User: I have a target and a starting binder of 76 residues. What is the target, and what does the site look like?
Target: MKVVSNSSPLIILYKCGRLDLLQQLFGVVLIPEAVQQEVVHNTKDRQQSEAISRCDFIQIHPTPAQSFTFSHRIDRGEAEAILLSTLLKADYLLLDDKRAQK
Starting binder: MLEEFRRRAKEALRELRRNPSEESADAAVLAYFRFMIAEAERYRLPGGIPVIQFPRADRKLYDEFLDAILEFRRRQ

Predicted complex (target, then binder):
């Protein structure tokens, strides 16, 4: 099963103390580099950064959009998650509330 | 049916509030996620992947879920 996630699902489950449920429900969860930057590197919450980094079942997948994303000025994390889910033919895509409409 | 998953999520949240424990908290989180998975399967986007959104259209159930889990964590 292939599951791709944006940032909010990771943050919500971290706050619930239940990041492990991602592994129980989905096995492996893939995130694009932009999502890793947001939830691991660019957060002020050091515990969040450590907790997510320790999850072996959360894997960073490189995005080929590096060459082709300059024409759009949208949320990079969401854009890369949508692209990655399409390219990998993901079974589920986990997104934030506002931006999932196609 | 989706309403069965919704009812089960509501029951699990009520049980967490009544009998707080790691077991009831785990069950509540799992029941809520199963409801969201069932909703995503029903509301597939055209030509698209099932999308699990936070929060979904049922904002009231989402708020109740968060309130219950955050209250449990504050007591731990």
């Amino acid at each position: 099963m292939k599951v791709v996630s944006n940032s909010s699902p990771l943050i919500i489950l971290y706050k619930c103390g239940r990041l492990d449920l991602l592994q129980q429900l989905f096995g492996v969860v893939l995130i694009p580099e932009a999502v890793q930057q947001e939830v691991v590197h660019n957060t002020k919450d050091r515990q969040q950064s450590e907790a997510i980094s320790r999850c072996d079942f959360i894997q960073i997948h490189p995005t080929p959009a590096q060459s082709f994303t300059f024409s759009h000025r949208i949320d990079r994390g969401e854009a890369e998650a949508i692209l990655l889910s399409t390219l990998l033919k993901a079974d589920y895509l986990l997104l934030d509330d506002k931006r999932a409409q196609k | 049916m989706l309403e069965e998953f919704r009812r089960r999520a509501k029951e699990a949240l009520r049980e967490l509030r009544r009998n707080p424990s790691e077991e009831s908290a785990d069950a509540a989180v799992l029941a809520y996620f199963r409801f969201m998975i069932a909703e995503a399967e029903r509301y597939r986007l055209p030509g698209g992947i099932p999308v699990i959104q936070f929060p979904r259209a049922d904002r009231k159930l989402y708020d109740e879920f968060l309130d219950a889990i955050l209250e449990f964590r504050r007591r731990q």

Expert: The target is a bacterial protein containing a DUF3368 domain, and the sequence may be just one domain of it. The site has a greasy helical part, with the target's I12, L13, C16, L21, L25 and F26. Beside it runs a strand, Y92 to L94, flanked by loops that carry charged residues such as K89, D91, D96 and D97. The target's R18 adds a positive charge at the helical edge. The binder covers this with its helix 2, its helix 3 and the loop between them. Every structure and every change in binding discussed here is computed, not measured.

User: Start with that loop. P50D swaps a rigid, nonpolar residue for a negatively charged one. What happens?

Expert: P50D is predicted to leave binding about the same, so the starting design stays the current lead. P50 packs on the target's Y92 and pairs backbone to backbone with its L93. D50 keeps both and adds a backbone hydrogen bond with D91. Elsewhere, the binder's R56 gains a salt bridge with the target's D96, while D26, I37 and E41 each lose a contact. Gains and losses may simply offset each other.

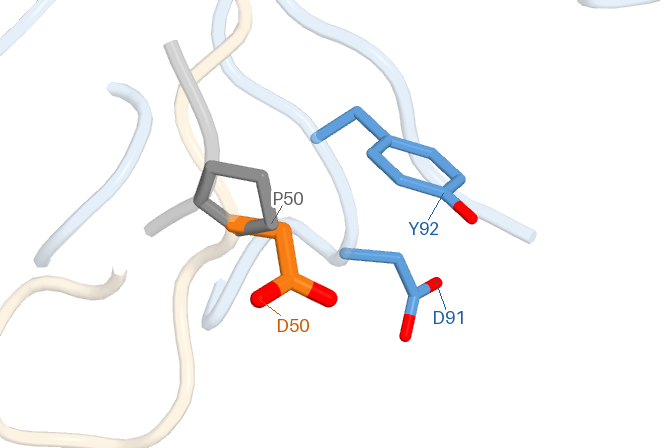
P50D, with the old side chain gray, the new one orange and the target's D91 and Y92 blue. Each close-up shows one of several predicted models, with close polar atoms joined by dashes; only those that persist from model to model count as bonds in the text.

User: Further along the loop, Q53R and F54I come together. One adds a positive charge, the other removes an aromatic ring.

Expert: The pair is expected to be a weaker binder, and the lead stays. Q53 only grazes the target's L95, D96 and D97. F54 does more: it packs on P9 and I12, and its backbone bonds with L95 and D97. With both mutations the modelled complex is too uncertain to read new contacts. Losing the ring of F54 may hurt, but the round can't separate the two changes.

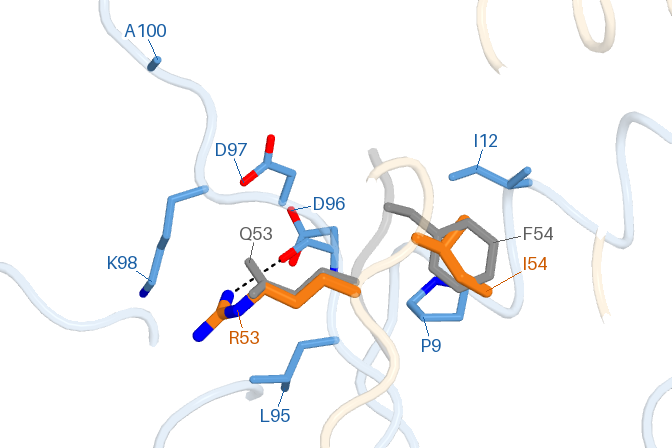
Q53R and F54I, shown with the target's P9, I12, L95, D96, D97, K98 and A100.

User: Now helix 3. Y62Q replaces an aromatic side chain with a smaller polar one.

Expert: Y62Q is predicted to weaken binding, so it is not kept. Y62 packs on the target's I12, and no reliable placement is available for Q62. A plausible reason is that glutamine, polar and without a ring, is a poorer neighbor for a greasy isoleucine.

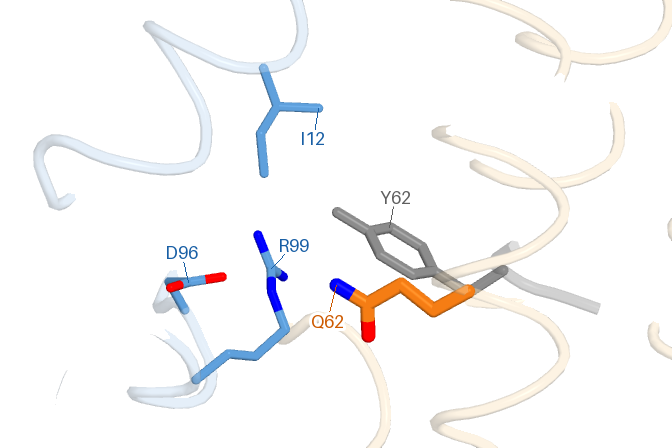
Y62Q, shown with the target's I12, D96 and R99.

User: Also on helix 3, what about R59H with R73H? Both trade a long, charged arginine for a shorter histidine.

Expert: Together they are expected to make a weaker binder, and the lead is unchanged. The arginines touch the target only lightly, R59 at D97 and R73 at K15, C16 and G17. The model doesn't settle on a position for either histidine. Shorter reach and less positive charge may both matter, though the round can't say at which position.

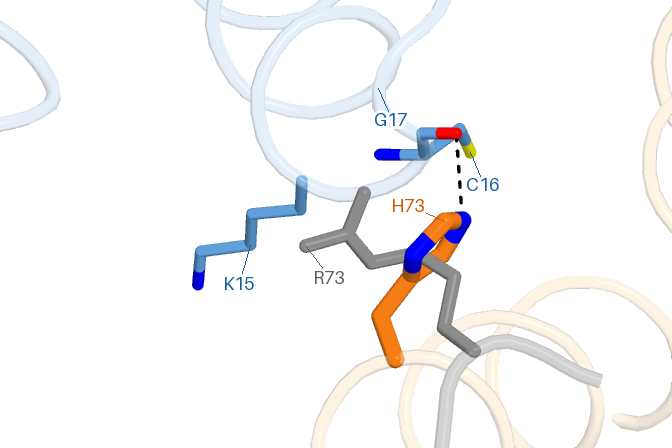
R73H, shown with the target's K15, C16 and G17.

User: Back to helix 2, near its start. D26S removes a negative charge but keeps a small polar group.

Expert: Little change is predicted for D26S, so the current lead stands. D26 packs on the target's R18 and forms a salt bridge with it. S26 makes a hydrogen bond to the same R18 instead. That remaining polar contact may be enough to cover the lost charge pairing.

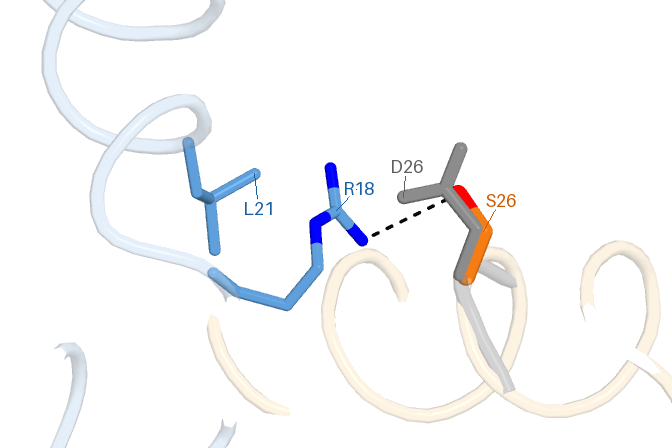
D26S, shown with the target's R18 and L21.

User: Next, E41M on helix 2 together with P50W in the loop. That brings in two larger nonpolar groups.

Expert: This pair is predicted to bind about as well as the lead, which stays in place. E41 hydrogen-bonds to the target's Y92 and packs on it, whereas M41 holds no lasting contact. W50 still packs on Y92 and keeps the backbone pairing with L93, adding one with D91, much as D50 does. D26, I37 and F54 each lose some packing. Position 50 may tolerate varied side chains because its backbone does much of the work.

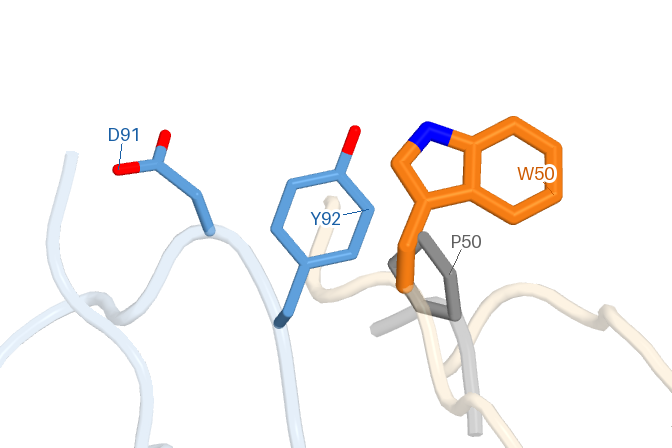
P50W, shown with the target's D91 and Y92.

User: And E41L alone, with a nonpolar side chain in place of the charged one?

Expert: E41L is expected to be a weaker binder, and it is dropped. The hydrogen bond and packing of E41 on the target's Y92 are the contacts at stake, and L41 can't be placed with confidence. Their loss isn't a full explanation, since M41 gives them up too and, alongside W50, is predicted to hold level. The contacts leave this one open.

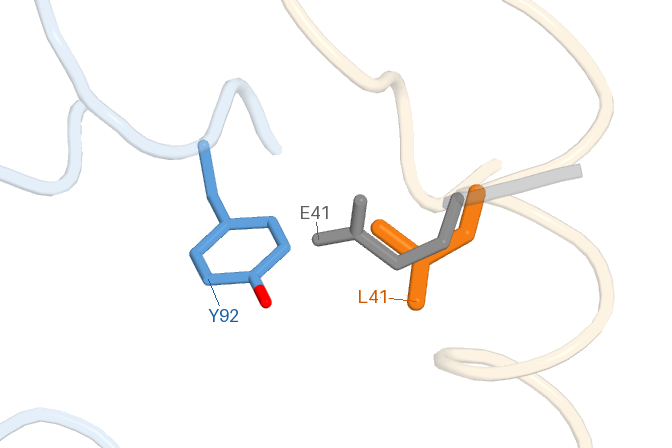
E41L, shown with the target's Y92.

User: In the loop again, I52L and F54Y. Both are conservative: one reshapes a greasy side chain, the other adds a hydroxyl to a ring.

Expert: Binding is predicted to stay about level, so neither mutation is carried forward. I52 packs on the target's F26, Y92 and L94, and L52 loses only F26. The backbone pairing with L93 and L95 survives. Y54 repeats every contact of F54, on P9, I12, L95 and D97. The likely reason is that both swaps preserve the nonpolar character, and position 54 keeps its ring.

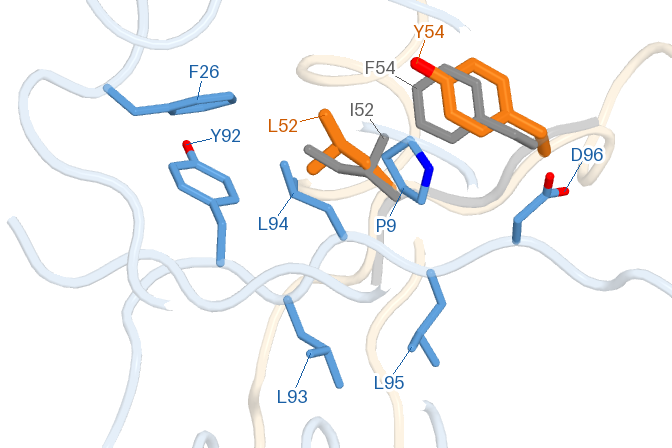
I52L and F54Y, shown with the target's P9, F26, Y92, L93, L94, L95 and D96.

User: I37L, in the middle of helix 2, is just as subtle: the same atoms, branched differently.

Expert: Even so, I37L is predicted to weaken binding, and I37 stays. I37 packs on the target's F26, while L37 has no dependable position in the model. Greasiness and size barely change, so the different branching is the probable cause, though the contacts can't confirm it.

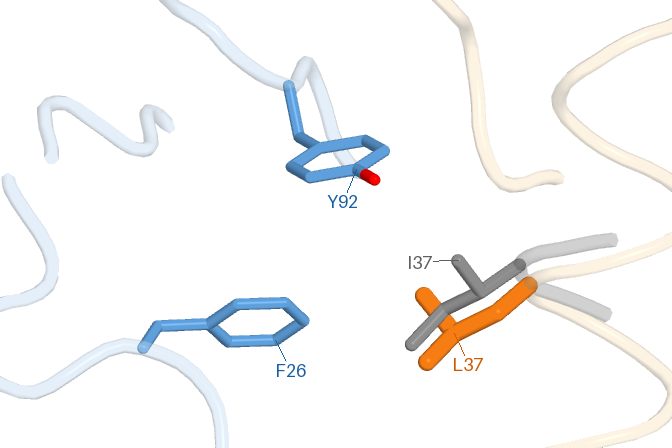
I37L, shown with the target's F26 and Y92.

User: Position 50 once more, now P50F, an aromatic without tryptophan's bulk.

Expert: P50F is expected to bind about as well as the lead, which doesn't change. F50 packs on the target's Y92 and has backbone hydrogen bonds with D91 and L93, as D50 and W50 do. The binder's F65 loses its packing on C16. The shared backbone pairing again offers a likely reason for the tolerance here.

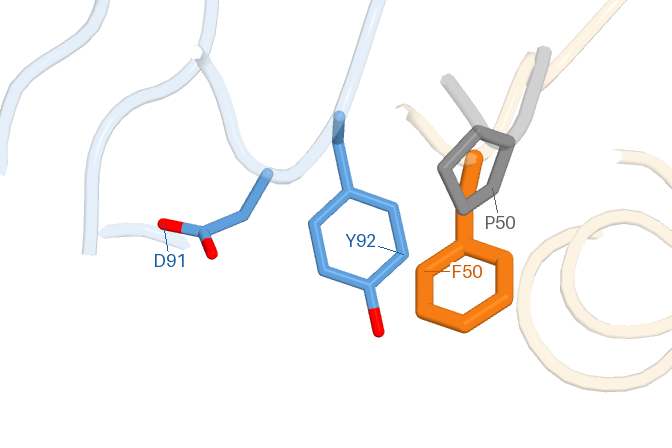
P50F, shown with the target's D91 and Y92.

User: R34L, on helix 2, exchanges a positive charge for a nonpolar side chain.

Expert: R34L is predicted to strengthen binding, and it becomes the current lead. R34 has no lasting contact with the target; L34 just brushes L25. Around it, V29 now packs on the target's C16 and P50 on D91, while D26 gives up its salt bridge with R18 and I52 its packing on F26. A nonpolar residue probably suits this greasy edge better than a charged one, although the direct contact is slight.

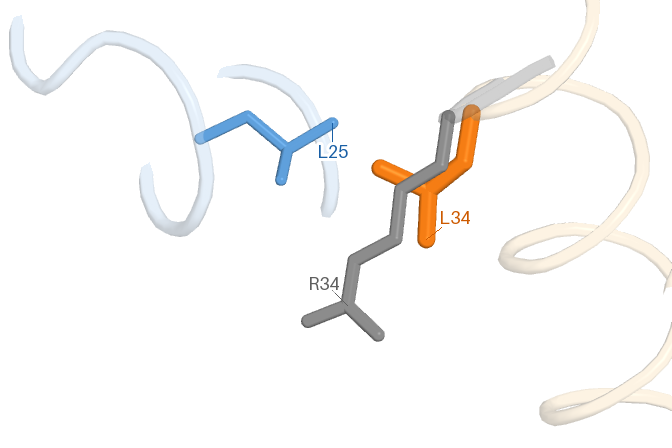
R34L, shown with the target's L25.

User: With L34 in place, L66I on helix 3 is another change of branching.

Expert: L66I is expected to be a weaker binder, so L66 remains. L66 lightly touches the target's C16, and I66 lightly touches both C16 and I12. D26 regains its salt bridge with R18 and I52 its packing on F26, while Q53 loses its packing on D96. On contacts alone this looks no poorer, so they don't explain the result.

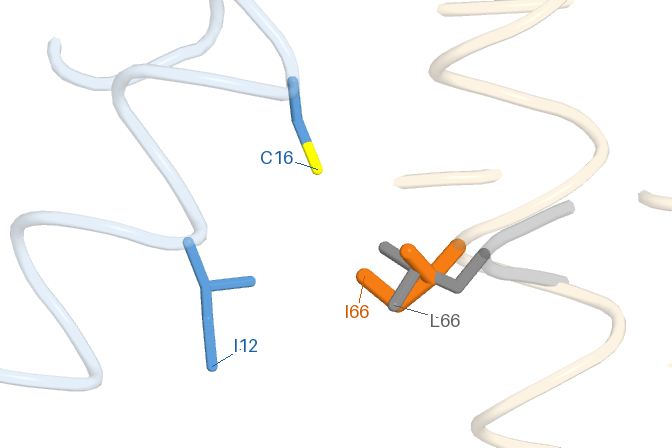
L66I, shown with the target's I12 and C16.

User: F33L, on helix 2, keeps the side chain nonpolar but takes away its ring.

Expert: F33L is predicted to weaken binding, and the lead holds. In the lead, F33 packs on the target's L13, L21, L25 and F26; L33 reaches only L21 and L25. Some contacts return elsewhere, including the salt bridge between D26 and the target's R18, but they don't make up for it in the prediction. The smaller side chain probably fills the greasy pocket less well.

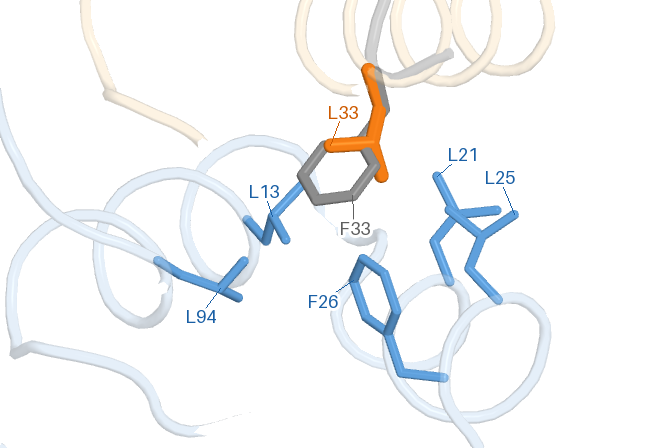
F33L, shown with the target's L13, L21, L25, F26 and L94.

User: I69V, on helix 3, trims one carbon from a greasy side chain.

Expert: I69V is expected to be a stronger binder, and it joins R34L in the current lead. Both I69 and V69 pack on the target's C16, and no other contact changes. The slimmer side chain may fit a little more easily, but the contact list doesn't show why.

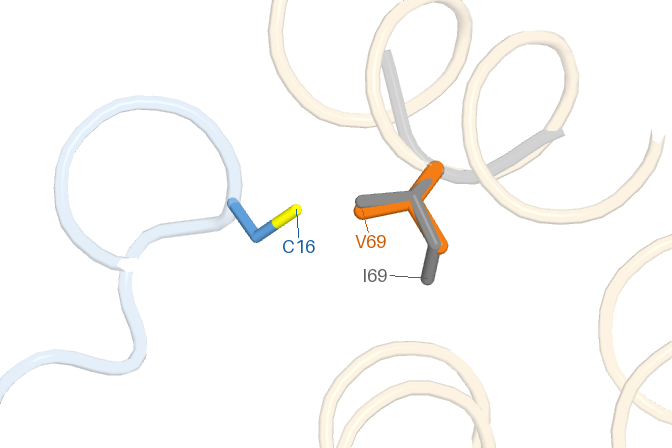
I69V, shown with the target's C16.

User: Now V51L in the loop with R73I on helix 3. The first adds bulk, the second removes a charge.

Expert: Together they are predicted to weaken binding by a large margin, and both are rejected. V51 packs on the target's L95, and L51 adds L93. The R73 side chain hydrogen-bonds to the backbone of C16 and packs on it; I73 keeps only the packing. D26 also loses its backbone bond to R18, and L30 its packing on L21. The missing polar group at 73 may contribute, but neither mutation is tested alone.

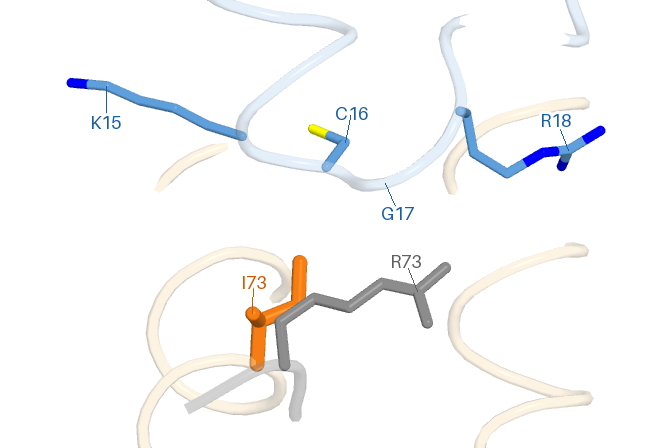
R73I, shown with the target's K15, C16, G17 and R18.

User: A40G, on helix 2, removes just a methyl group.

Expert: A40G is expected to be a weaker binder, so A40 stays. Neither A40 nor G40 has a lasting contact with the target. The losses are in the loop, where P50 stops packing on the target's D91, P55 on D97, and Q53 loses its bond to the backbone of D96. Glycine makes helices more flexible, so an indirect effect on the binder's shape is likely.

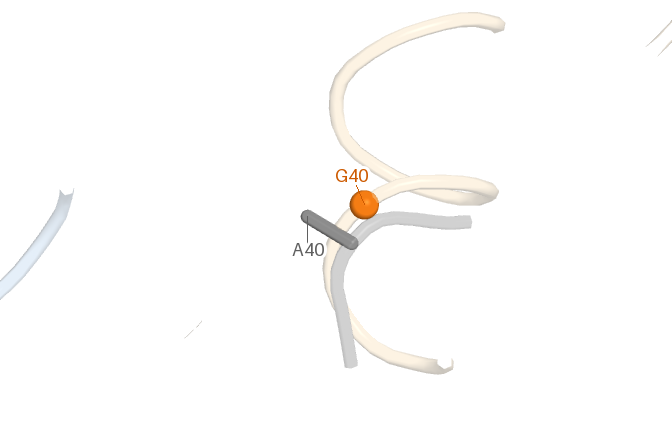
A40G, where no target residue is close enough to be drawn.

User: I52W puts a large aromatic side chain in the middle of the loop.

Expert: I52W is predicted to weaken binding greatly, and the lead is kept. I52 packs on the target's Y92 and L94, with backbone pairing to L93 and L95. W52 has no trustworthy placement. Its bulk is the likely problem, since the nearer-sized L52, tried with Y54, is predicted to hold level.

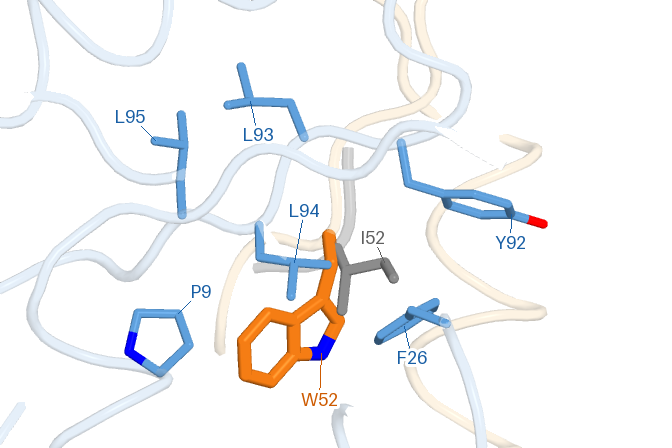
I52W, shown with the target's P9, F26, Y92, L93, L94 and L95.

User: I49T and P55A sit near the two ends of the same loop. One adds a hydroxyl, the other replaces a proline with a small residue.

Expert: The pair is predicted to strengthen binding by a large margin, and both mutations enter the lead. I49 packs on the target's S85 and Y92. T49 trades S85 for A90 and L93, and its side chain hydrogen-bonds to the backbone of A90. P55 packs on D97; A55 has a backbone hydrogen bond to D97 and packs on R99 and A100. R56 and R59 also gain hydrogen bonds, to D97 and to the backbone of R99, while P50 loses D91 and F65 loses C16. More hydrogen bonding is the likely reason, but the credit can't be divided between the two.

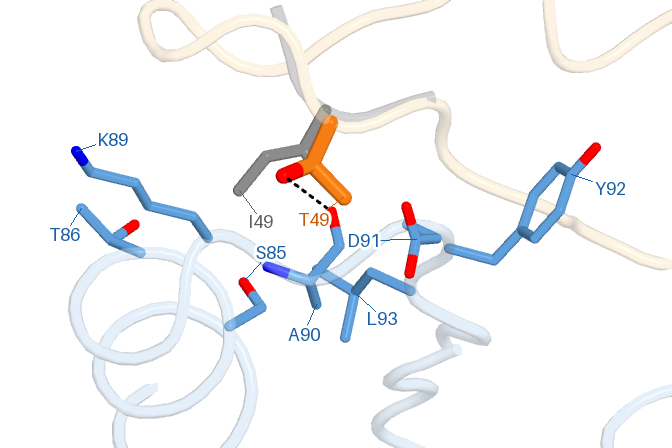
I49T, shown with the target's S85, T86, K89, A90, D91, Y92 and L93.

User: Where does that leave the design?

Expert: That lead is the overall best. It carries R34L, I69V, I49T and P55A, and is expected to be a far stronger binder than the starting design.
Final binder: MLEEFRRRAKEALRELRRNPSEESADAAVLAYFLFMIAEAERYRLPGGTPVIQFARADRKLYDEFLDAVLEFRRRQ

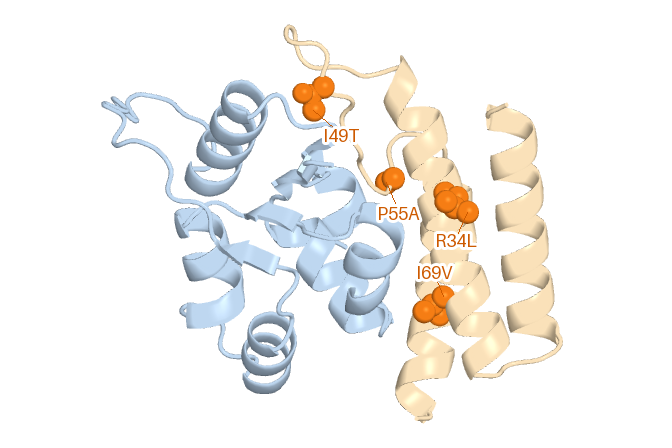
The whole final complex, with the target pale blue, the binder pale orange and the side chains that differ from the start as orange spheres.

User: So what does this target want from a binder?

Expert: The predictions favor a greasy helix 2 against the target's helices. Position 33 wants a phenylalanine to fill the space among L13, L21, L25 and F26, and position 37 prefers isoleucine to leucine. Position 34 does better with leucine than with arginine, and alanine beats glycine at 40 even without touching the target.

In the loop, the backbone pairing with the target's L93 and L95 is worth protecting. Position 52 favors a mid-sized greasy residue; tryptophan is to be avoided. Position 54 seems to want an aromatic ring, though its variants are only tested in pairs. Position 50 is tolerant, with proline, aspartate and phenylalanine predicted about equal, and tryptophan too when paired with E41M. Threonine at 49 and alanine at 55 are favored as a pair, with hydrogen bonds to the target's A90 and D97.

On helix 3, tyrosine is preferred to glutamine at 62, leucine to isoleucine at 66, and valine to isoleucine at 69. Arginine looks best kept at 73, where its side chain bonds to the backbone of the target's C16, and perhaps at 59, but both were only changed alongside other residues. At the edge, position 26 can meet the target's R18 with either aspartate or serine. Position 41 is unsettled: leucine alone is unfavorable, yet methionine with W50 is predicted to hold level.